Designing a minibinder against an actinomycete PemK/MazF family toxin

A tryptophan on a β-strand, with hydrophobic side chains around it, marked the site on this target, a type II toxin-antitoxin system PemK/MazF family toxin from Actinomycetes. The binder was a helical protein of 94 residues.

Target sequence: MPRYGEIWTVGHPADPEILPRVPHLVISGDLYNDAGLGAIVVEIDPNQLRAPELHQPIPGLGTAMLDRLAWYPQNWLREHVGELPDERHDEITRLVRNLIGNA

Starting binder: SEEEFAEALEKKAEKFGLTAEGLMALLEIILLILKVEDEEEQRKIIDQIKSIVEKFGITPEHIVKVQEKVQEEMLEALENGETYYEAMERFVMS

All structures and effects described here came from computational prediction, and none was confirmed by experiment. At the start, binder helices 2 and 4 met at target Trp71, while helix 3 lay against target Leu31, Tyr32, Ala35 and Leu37. Each round made one substitution in the running best and was compared with it.

1. The substitution p.Tyr84Ala trimmed a helix 5 residue that only grazed target Leu99. It was predicted to be tolerated, with no gain, and the starting design stayed. Alanine made no steady contact, but in this pose the ring seemed to have had little to contribute.

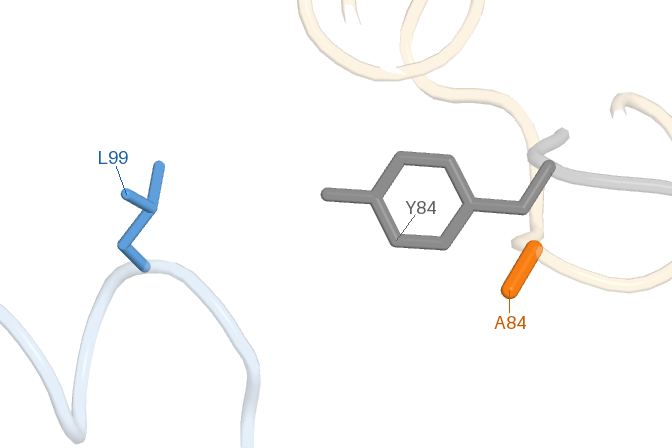
The site of p.Tyr84Ala beside target Leu99, with the old side chain gray, the new one orange and target residues blue. Each close-up shows one of several predicted models, with close polar atoms joined by dashes; some don't hold up in repeat predictions, and the text doesn't count them.

2. In helix 3, p.Arg43His replaced an arginine resting on target Leu31. The modelled interface was about as good as before, and the running best stood. Histidine lost that contact, while binder Leu34 reached target Ile100 and binder Glu37 formed a salt bridge with target Arg97, perhaps offsetting the loss.

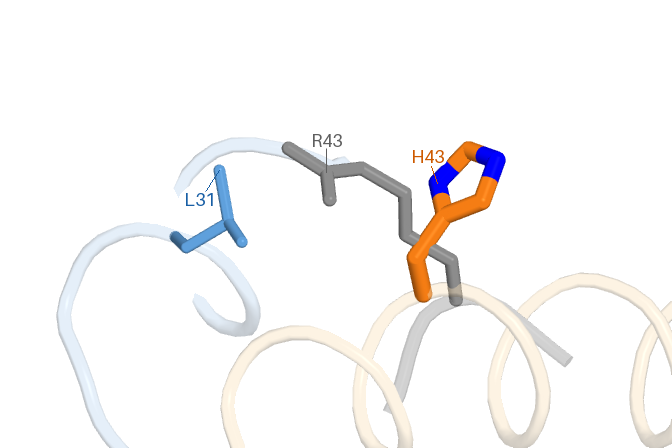
The substitution p.Arg43His near target Leu31.

3. Binder Leu34, in helix 2, packed against target Leu69 before p.Leu34Asp. The variant was far less likely to bind, by the model, and was dropped. It could not be placed on the target with confidence, probably because a carboxylate is costly to bury against a hydrophobic surface.

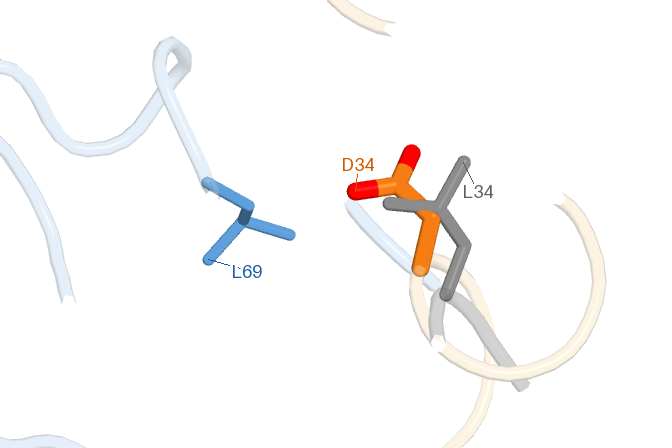
The p.Leu34Asp variant laid onto the earlier pose, with target Leu69.

4. Next, p.Gln42Leu changed a helix 3 glutamine that brushed target Leu31 and Tyr32. It was predicted to be severely damaging and was discarded. No reliable pose emerged, a result that such light contacts did not explain.

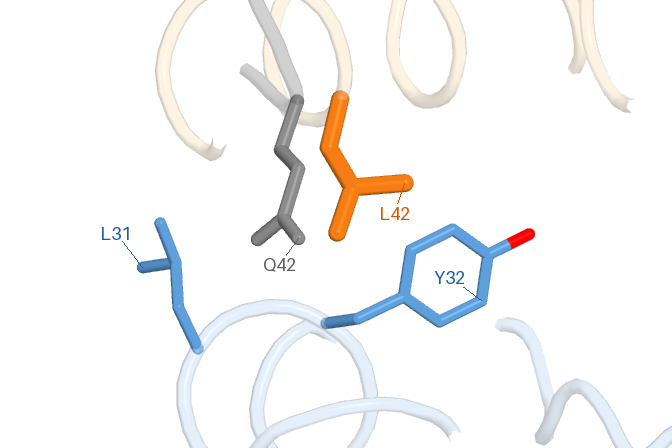
The p.Gln42Leu variant superposed on the earlier pose, with target Leu31 and Tyr32.

5. In helix 4, p.Ile63Val took a carbon from a side chain lying on target Trp71. The design was predicted to bind far better and became the running best. Valine still touched Trp71, but the pose shifted: binder Ile30 took over from binder Ile33 on that ring and also met target Ile40, while binder Leu31 reached target Ile100. The smaller residue may have let the helices settle more snugly.

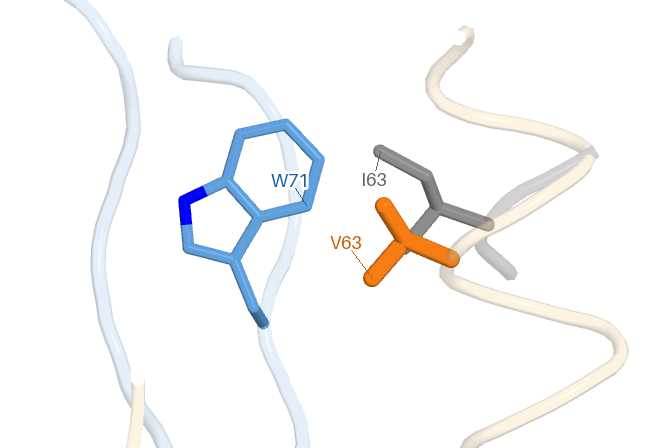
The substitution p.Ile63Val against target Trp71.

6. Its neighbor Val64, which packed on target Tyr72 and Trp76, was shortened by p.Val64Ala. The modelled interface deteriorated sharply, so valine stayed. Alanine held neither ring, and binder Tyr84 lost its packing on target Asp67 and Leu99. A methyl group was probably too small to fill this aromatic corner.

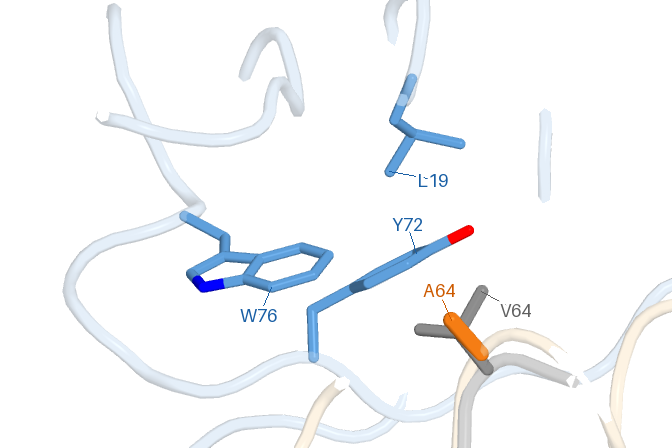
The substitution p.Val64Ala with target Leu19, Tyr72 and Trp76.

7. Early in helix 4, p.Pro60Val replaced a proline in contact with target Pro73 and Trp76. The predicted effect was neutral, and the substitution was not adopted. Valine kept both partners and added target Trp71, suggesting that either compact nonpolar residue could serve.

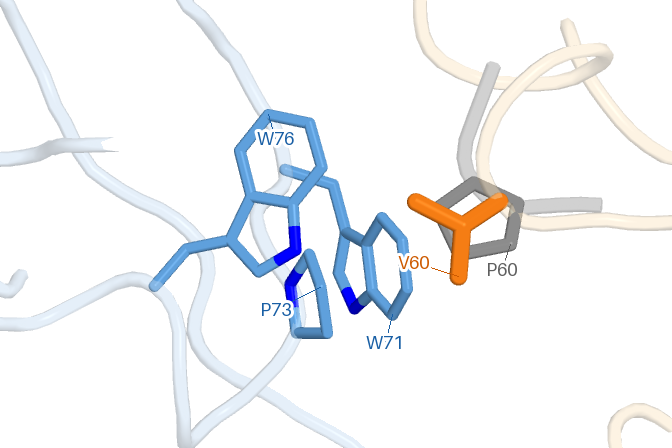
The substitution p.Pro60Val among target Trp71, Pro73 and Trp76.

8. Binder Gln71, in helix 4, lay along target Arg68 and hydrogen-bonded to the backbone of target Leu69 before p.Gln71Leu. The variant was predicted to bind worse and was set aside. Leucine merely skimmed target Leu69 and Ala70, and binder Tyr84 lost its backbone bond to target Leu99. A branched, nonpolar tip seemed poorly suited to this polar edge.

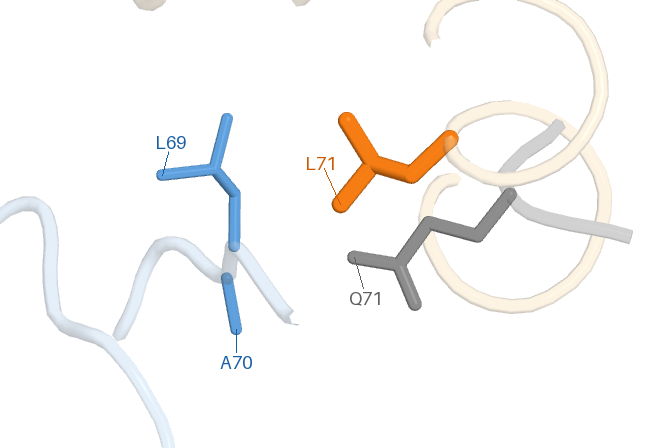
The substitution p.Gln71Leu near target Leu69 and Ala70, with the old binder laid onto the new pose.

9. A turn further along, p.Leu75Ala cut back a leucine that hardly touched target Asp67. The predicted effect was positive, and this became the running best. Alanine made no lasting contact, binder Glu61 regained its packing on target Trp76, and binder Glu79 approached the like charge of Asp67. These contacts gave no clear explanation, though shedding unhelpful bulk beside an aspartate may have contributed.

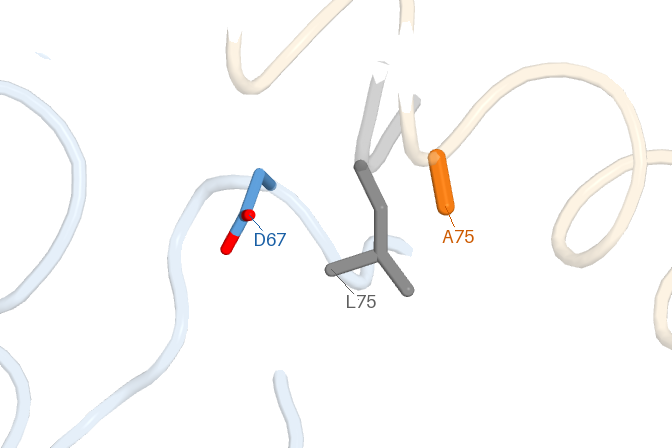
The substitution p.Leu75Ala near target Asp67.

10. With p.Tyr84Glu, the run returned to a tyrosine whose surroundings had changed. It now hydrogen-bonded to the target backbone from Leu66 to Leu69, packed on target Asp67, Leu69, Leu99 and Ile100, and paired backbones with Leu99. The substitution was predicted to be highly damaging and was rejected. Glutamate kept no steady contact, plausibly being too short and unwelcome beside Asp67. The tolerance of alanine in round 1 probably reflected the earlier pose, in which the ring was hardly engaged.

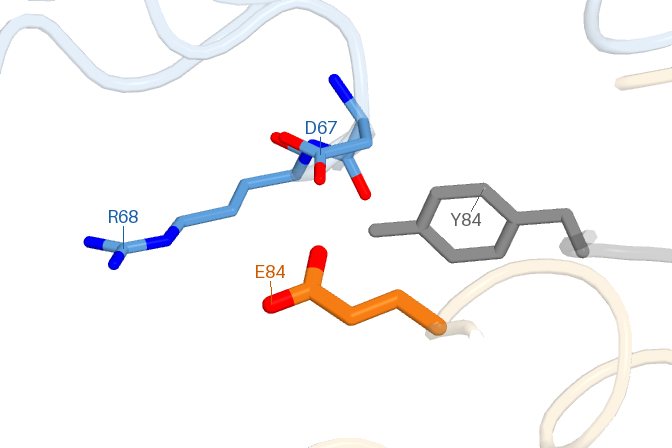
The substitution p.Tyr84Glu by target Asp67 and Arg68, with the old binder laid onto the new pose.

11. In helix 2, p.Lys35Tyr replaced a lysine that hydrogen-bonded to the backbone of target Arg97 and Gly101. The design was less likely to bind, by the model, so lysine remained. Tyrosine bonded to target Asn102 instead, and binder Tyr85 came off target Gly101. A flexible amine was presumably the better partner for backbone carbonyls at the end of the target's helix.

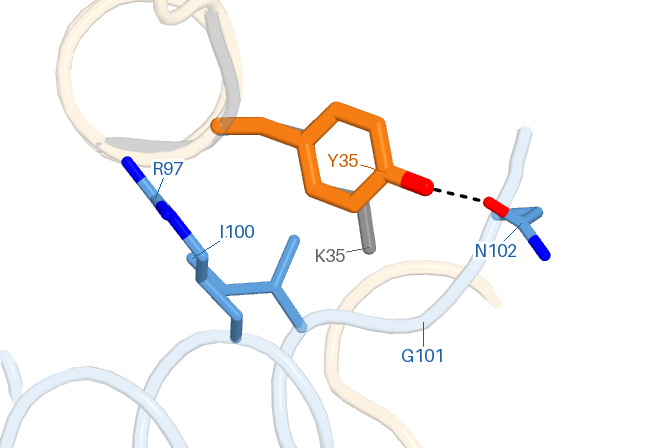
The substitution p.Lys35Tyr with target Arg97, Ile100, Gly101 and Asn102.

12. Binder Gln42, by now packed on target Leu31, lost a methylene through p.Gln42Asn. Predicted binding was far worse, and glutamine was retained. Asparagine still touched Leu31, but binder Leu34 left target Ile27 and Ser28, and binder Lys35 lost its bond to target Gly101. Together with round 4, this hinted that both the length and the polar tip of glutamine mattered.

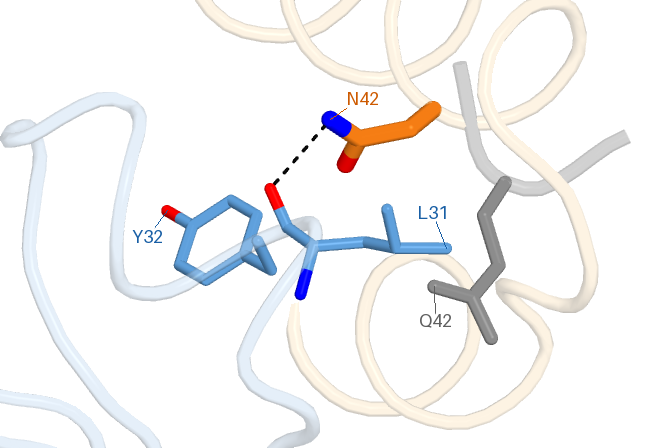
The substitution p.Gln42Asn beside target Leu31 and Tyr32.

13. In helix 5, p.Tyr85Met replaced a tyrosine that covered the target's tail from Ile100 to Ala103 and paired backbones with Ile100. The predicted effect was strongly negative, and the running best was unchanged. Methionine touched only Ala103, suggesting that hydrophobicity alone could not replace the broad ring.

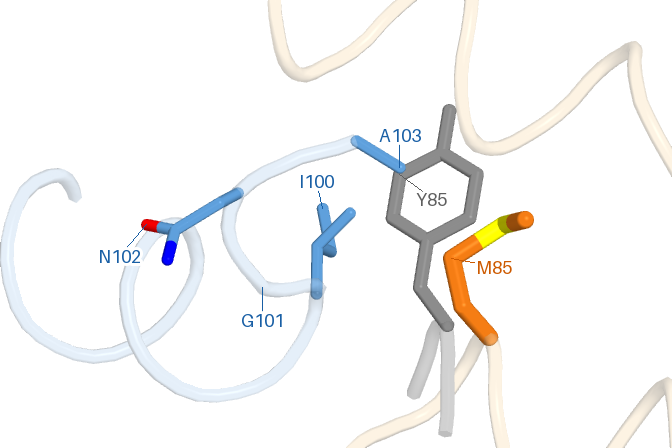
The substitution p.Tyr85Met along target Ile100 to Ala103.

14. The substitution p.Tyr85Asn put a small amide in place of the same tail-covering ring. This variant was predicted to bind much worse and was not kept. Asparagine packed on target Asn102 and bonded to its backbone, but lost the rest of the tail, probably for lack of surface.

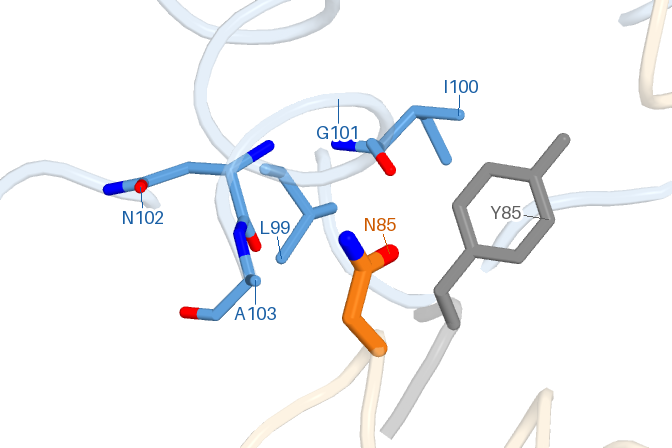
The substitution p.Tyr85Asn along target Leu99 to Ala103.

15. Binder Gln71, still against target Arg68 and bonded to the backbone of target Leu69, was lengthened by p.Gln71Lys. The modelled interface improved, giving a new running best. Lysine kept the Arg68 packing without the hydrogen bond, while binder Glu68 bonded to target Tyr72 and binder Tyr84 gained a backbone bond to target Ile100. Unlike leucine, it offered a long chain with a polar end, and nearby target Glu43 may have favored its charge, although no salt bridge appeared here.

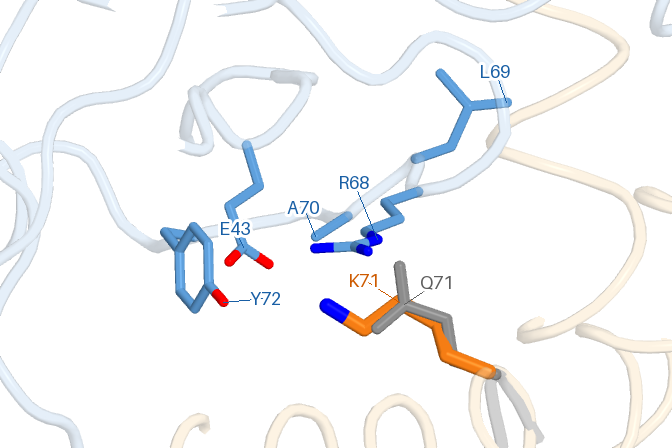
The substitution p.Gln71Lys with target Glu43, Arg68, Leu69, Ala70 and Tyr72.

16. With p.Tyr85Thr, a short, branched residue replaced the ring lying across target Ile100 to Ala103. The design was much less likely to bind, by the model, and tyrosine stayed. Threonine hydrogen-bonded to the Ile100 backbone but lost the packing. As with methionine and asparagine, the missing aromatic face was the likely cause.

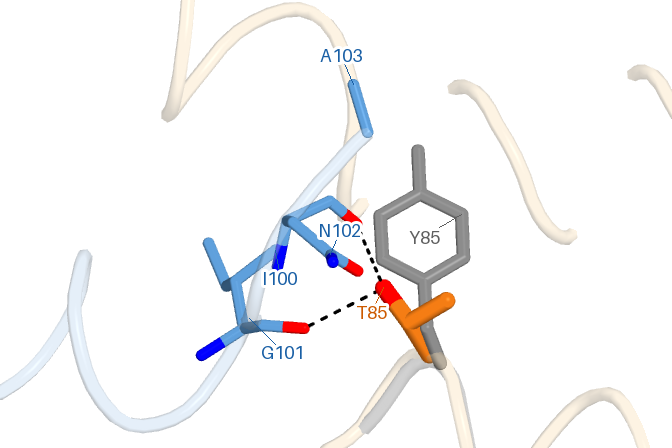
The substitution p.Tyr85Thr along target Ile100 to Ala103.

17. In helix 4, p.Gln67Ser shortened a glutamine that packed on target Ala70 and hydrogen-bonded to the backbone of target Trp71. It was predicted to be damaging and was not carried forward. Serine kept the bond and touched Trp71, and binder Lys71 formed a salt bridge with target Glu43. However, binder Pro60 left Trp71 and binder Glu61 lost its bond to target His12, as though the shorter link had displaced the helix.

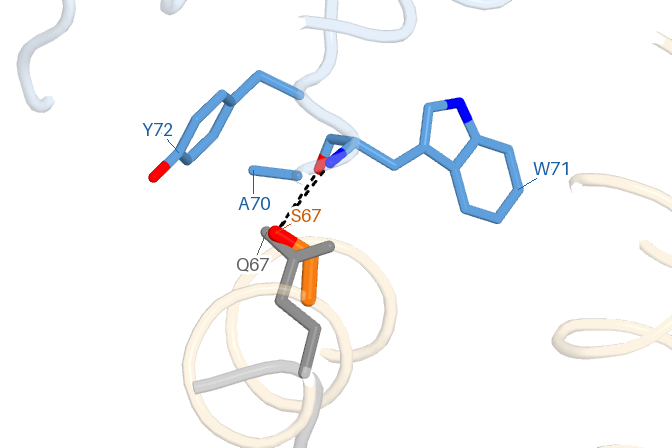
The substitution p.Gln67Ser with target Ala70, Trp71 and Tyr72.

18. Before p.Lys35Ala, the binder's lysine lay on target Ile100 and hydrogen-bonded to target Asn102 and the Gly101 backbone. The modelled interface deteriorated, and the variant was dropped. Alanine only grazed target Arg97 and Ile100, and binder Tyr85 again left Gly101. As in round 11, the lysine appeared to help hold the tail in place.

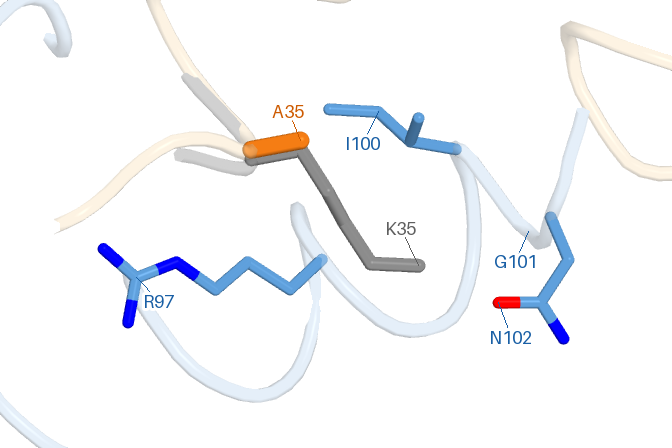
The substitution p.Lys35Ala with target Arg97, Ile100, Gly101 and Asn102.

19. The substitution p.Gln67Asn shortened the binder's reach to target Ala70 and the Trp71 backbone while preserving the amide. The predicted effect was strongly negative, so glutamine remained. Both contacts survived and the salt bridge to target Glu43 appeared again, but binder Pro60, Glu61 and Lys35 lost contacts with target Trp71, His12 and Asn102, respectively. Glutamine's length probably set the proper spacing, though the contacts did not explain why asparagine fared worse than serine.

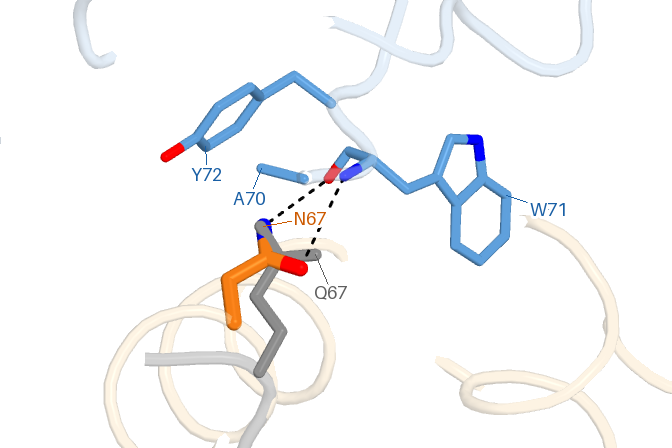
The substitution p.Gln67Asn with target Ala70, Trp71 and Tyr72.

The overall best design, from round 15, carried p.Ile63Val, p.Leu75Ala and p.Gln71Lys. It was predicted to bind far better than the start, with a confidently modelled interface.

Final binder: SEEEFAEALEKKAEKFGLTAEGLMALLEIILLILKVEDEEEQRKIIDQIKSIVEKFGITPEHVVKVQEKVKEEMAEALENGETYYEAMERFVMS

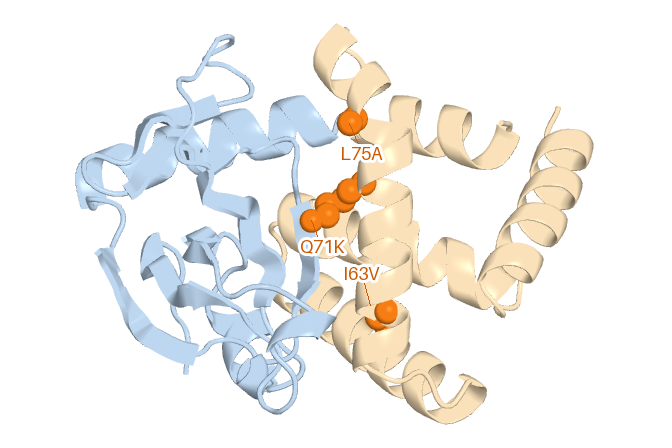
The final complex, with the target pale blue, the binder pale orange and side chains that differ from the start as orange spheres.

The predictions favored a closely fitted hydrophobic center. On the binder, that meant valine rather than isoleucine at 63 against target Trp71, valine rather than alanine at 64 against target Tyr72 and Trp76, and Leu34 on target Ile40, Leu69 and Ile100. Proline or valine served at binder position 60. Around this center they favored long polar binder residues: Gln42 on target Leu31, Gln67 reaching the target Trp71 backbone, Lys71 along target Arg68 and Lys35 at the target's tail. Binder Tyr84 bridged the target's Leu66 to Leu69 segment and its C-terminal helix, binder Tyr85 covered the tail, and position 75 did better small.

The changes to avoid, by these predictions, were acidic residues at binder positions 34 and 84, leucine at 42 or 71, loss of the ring at 85, and shorter side chains at 35, 42, 64 or 67. Keeping a local hydrogen bond did not make up for lost reach or packing.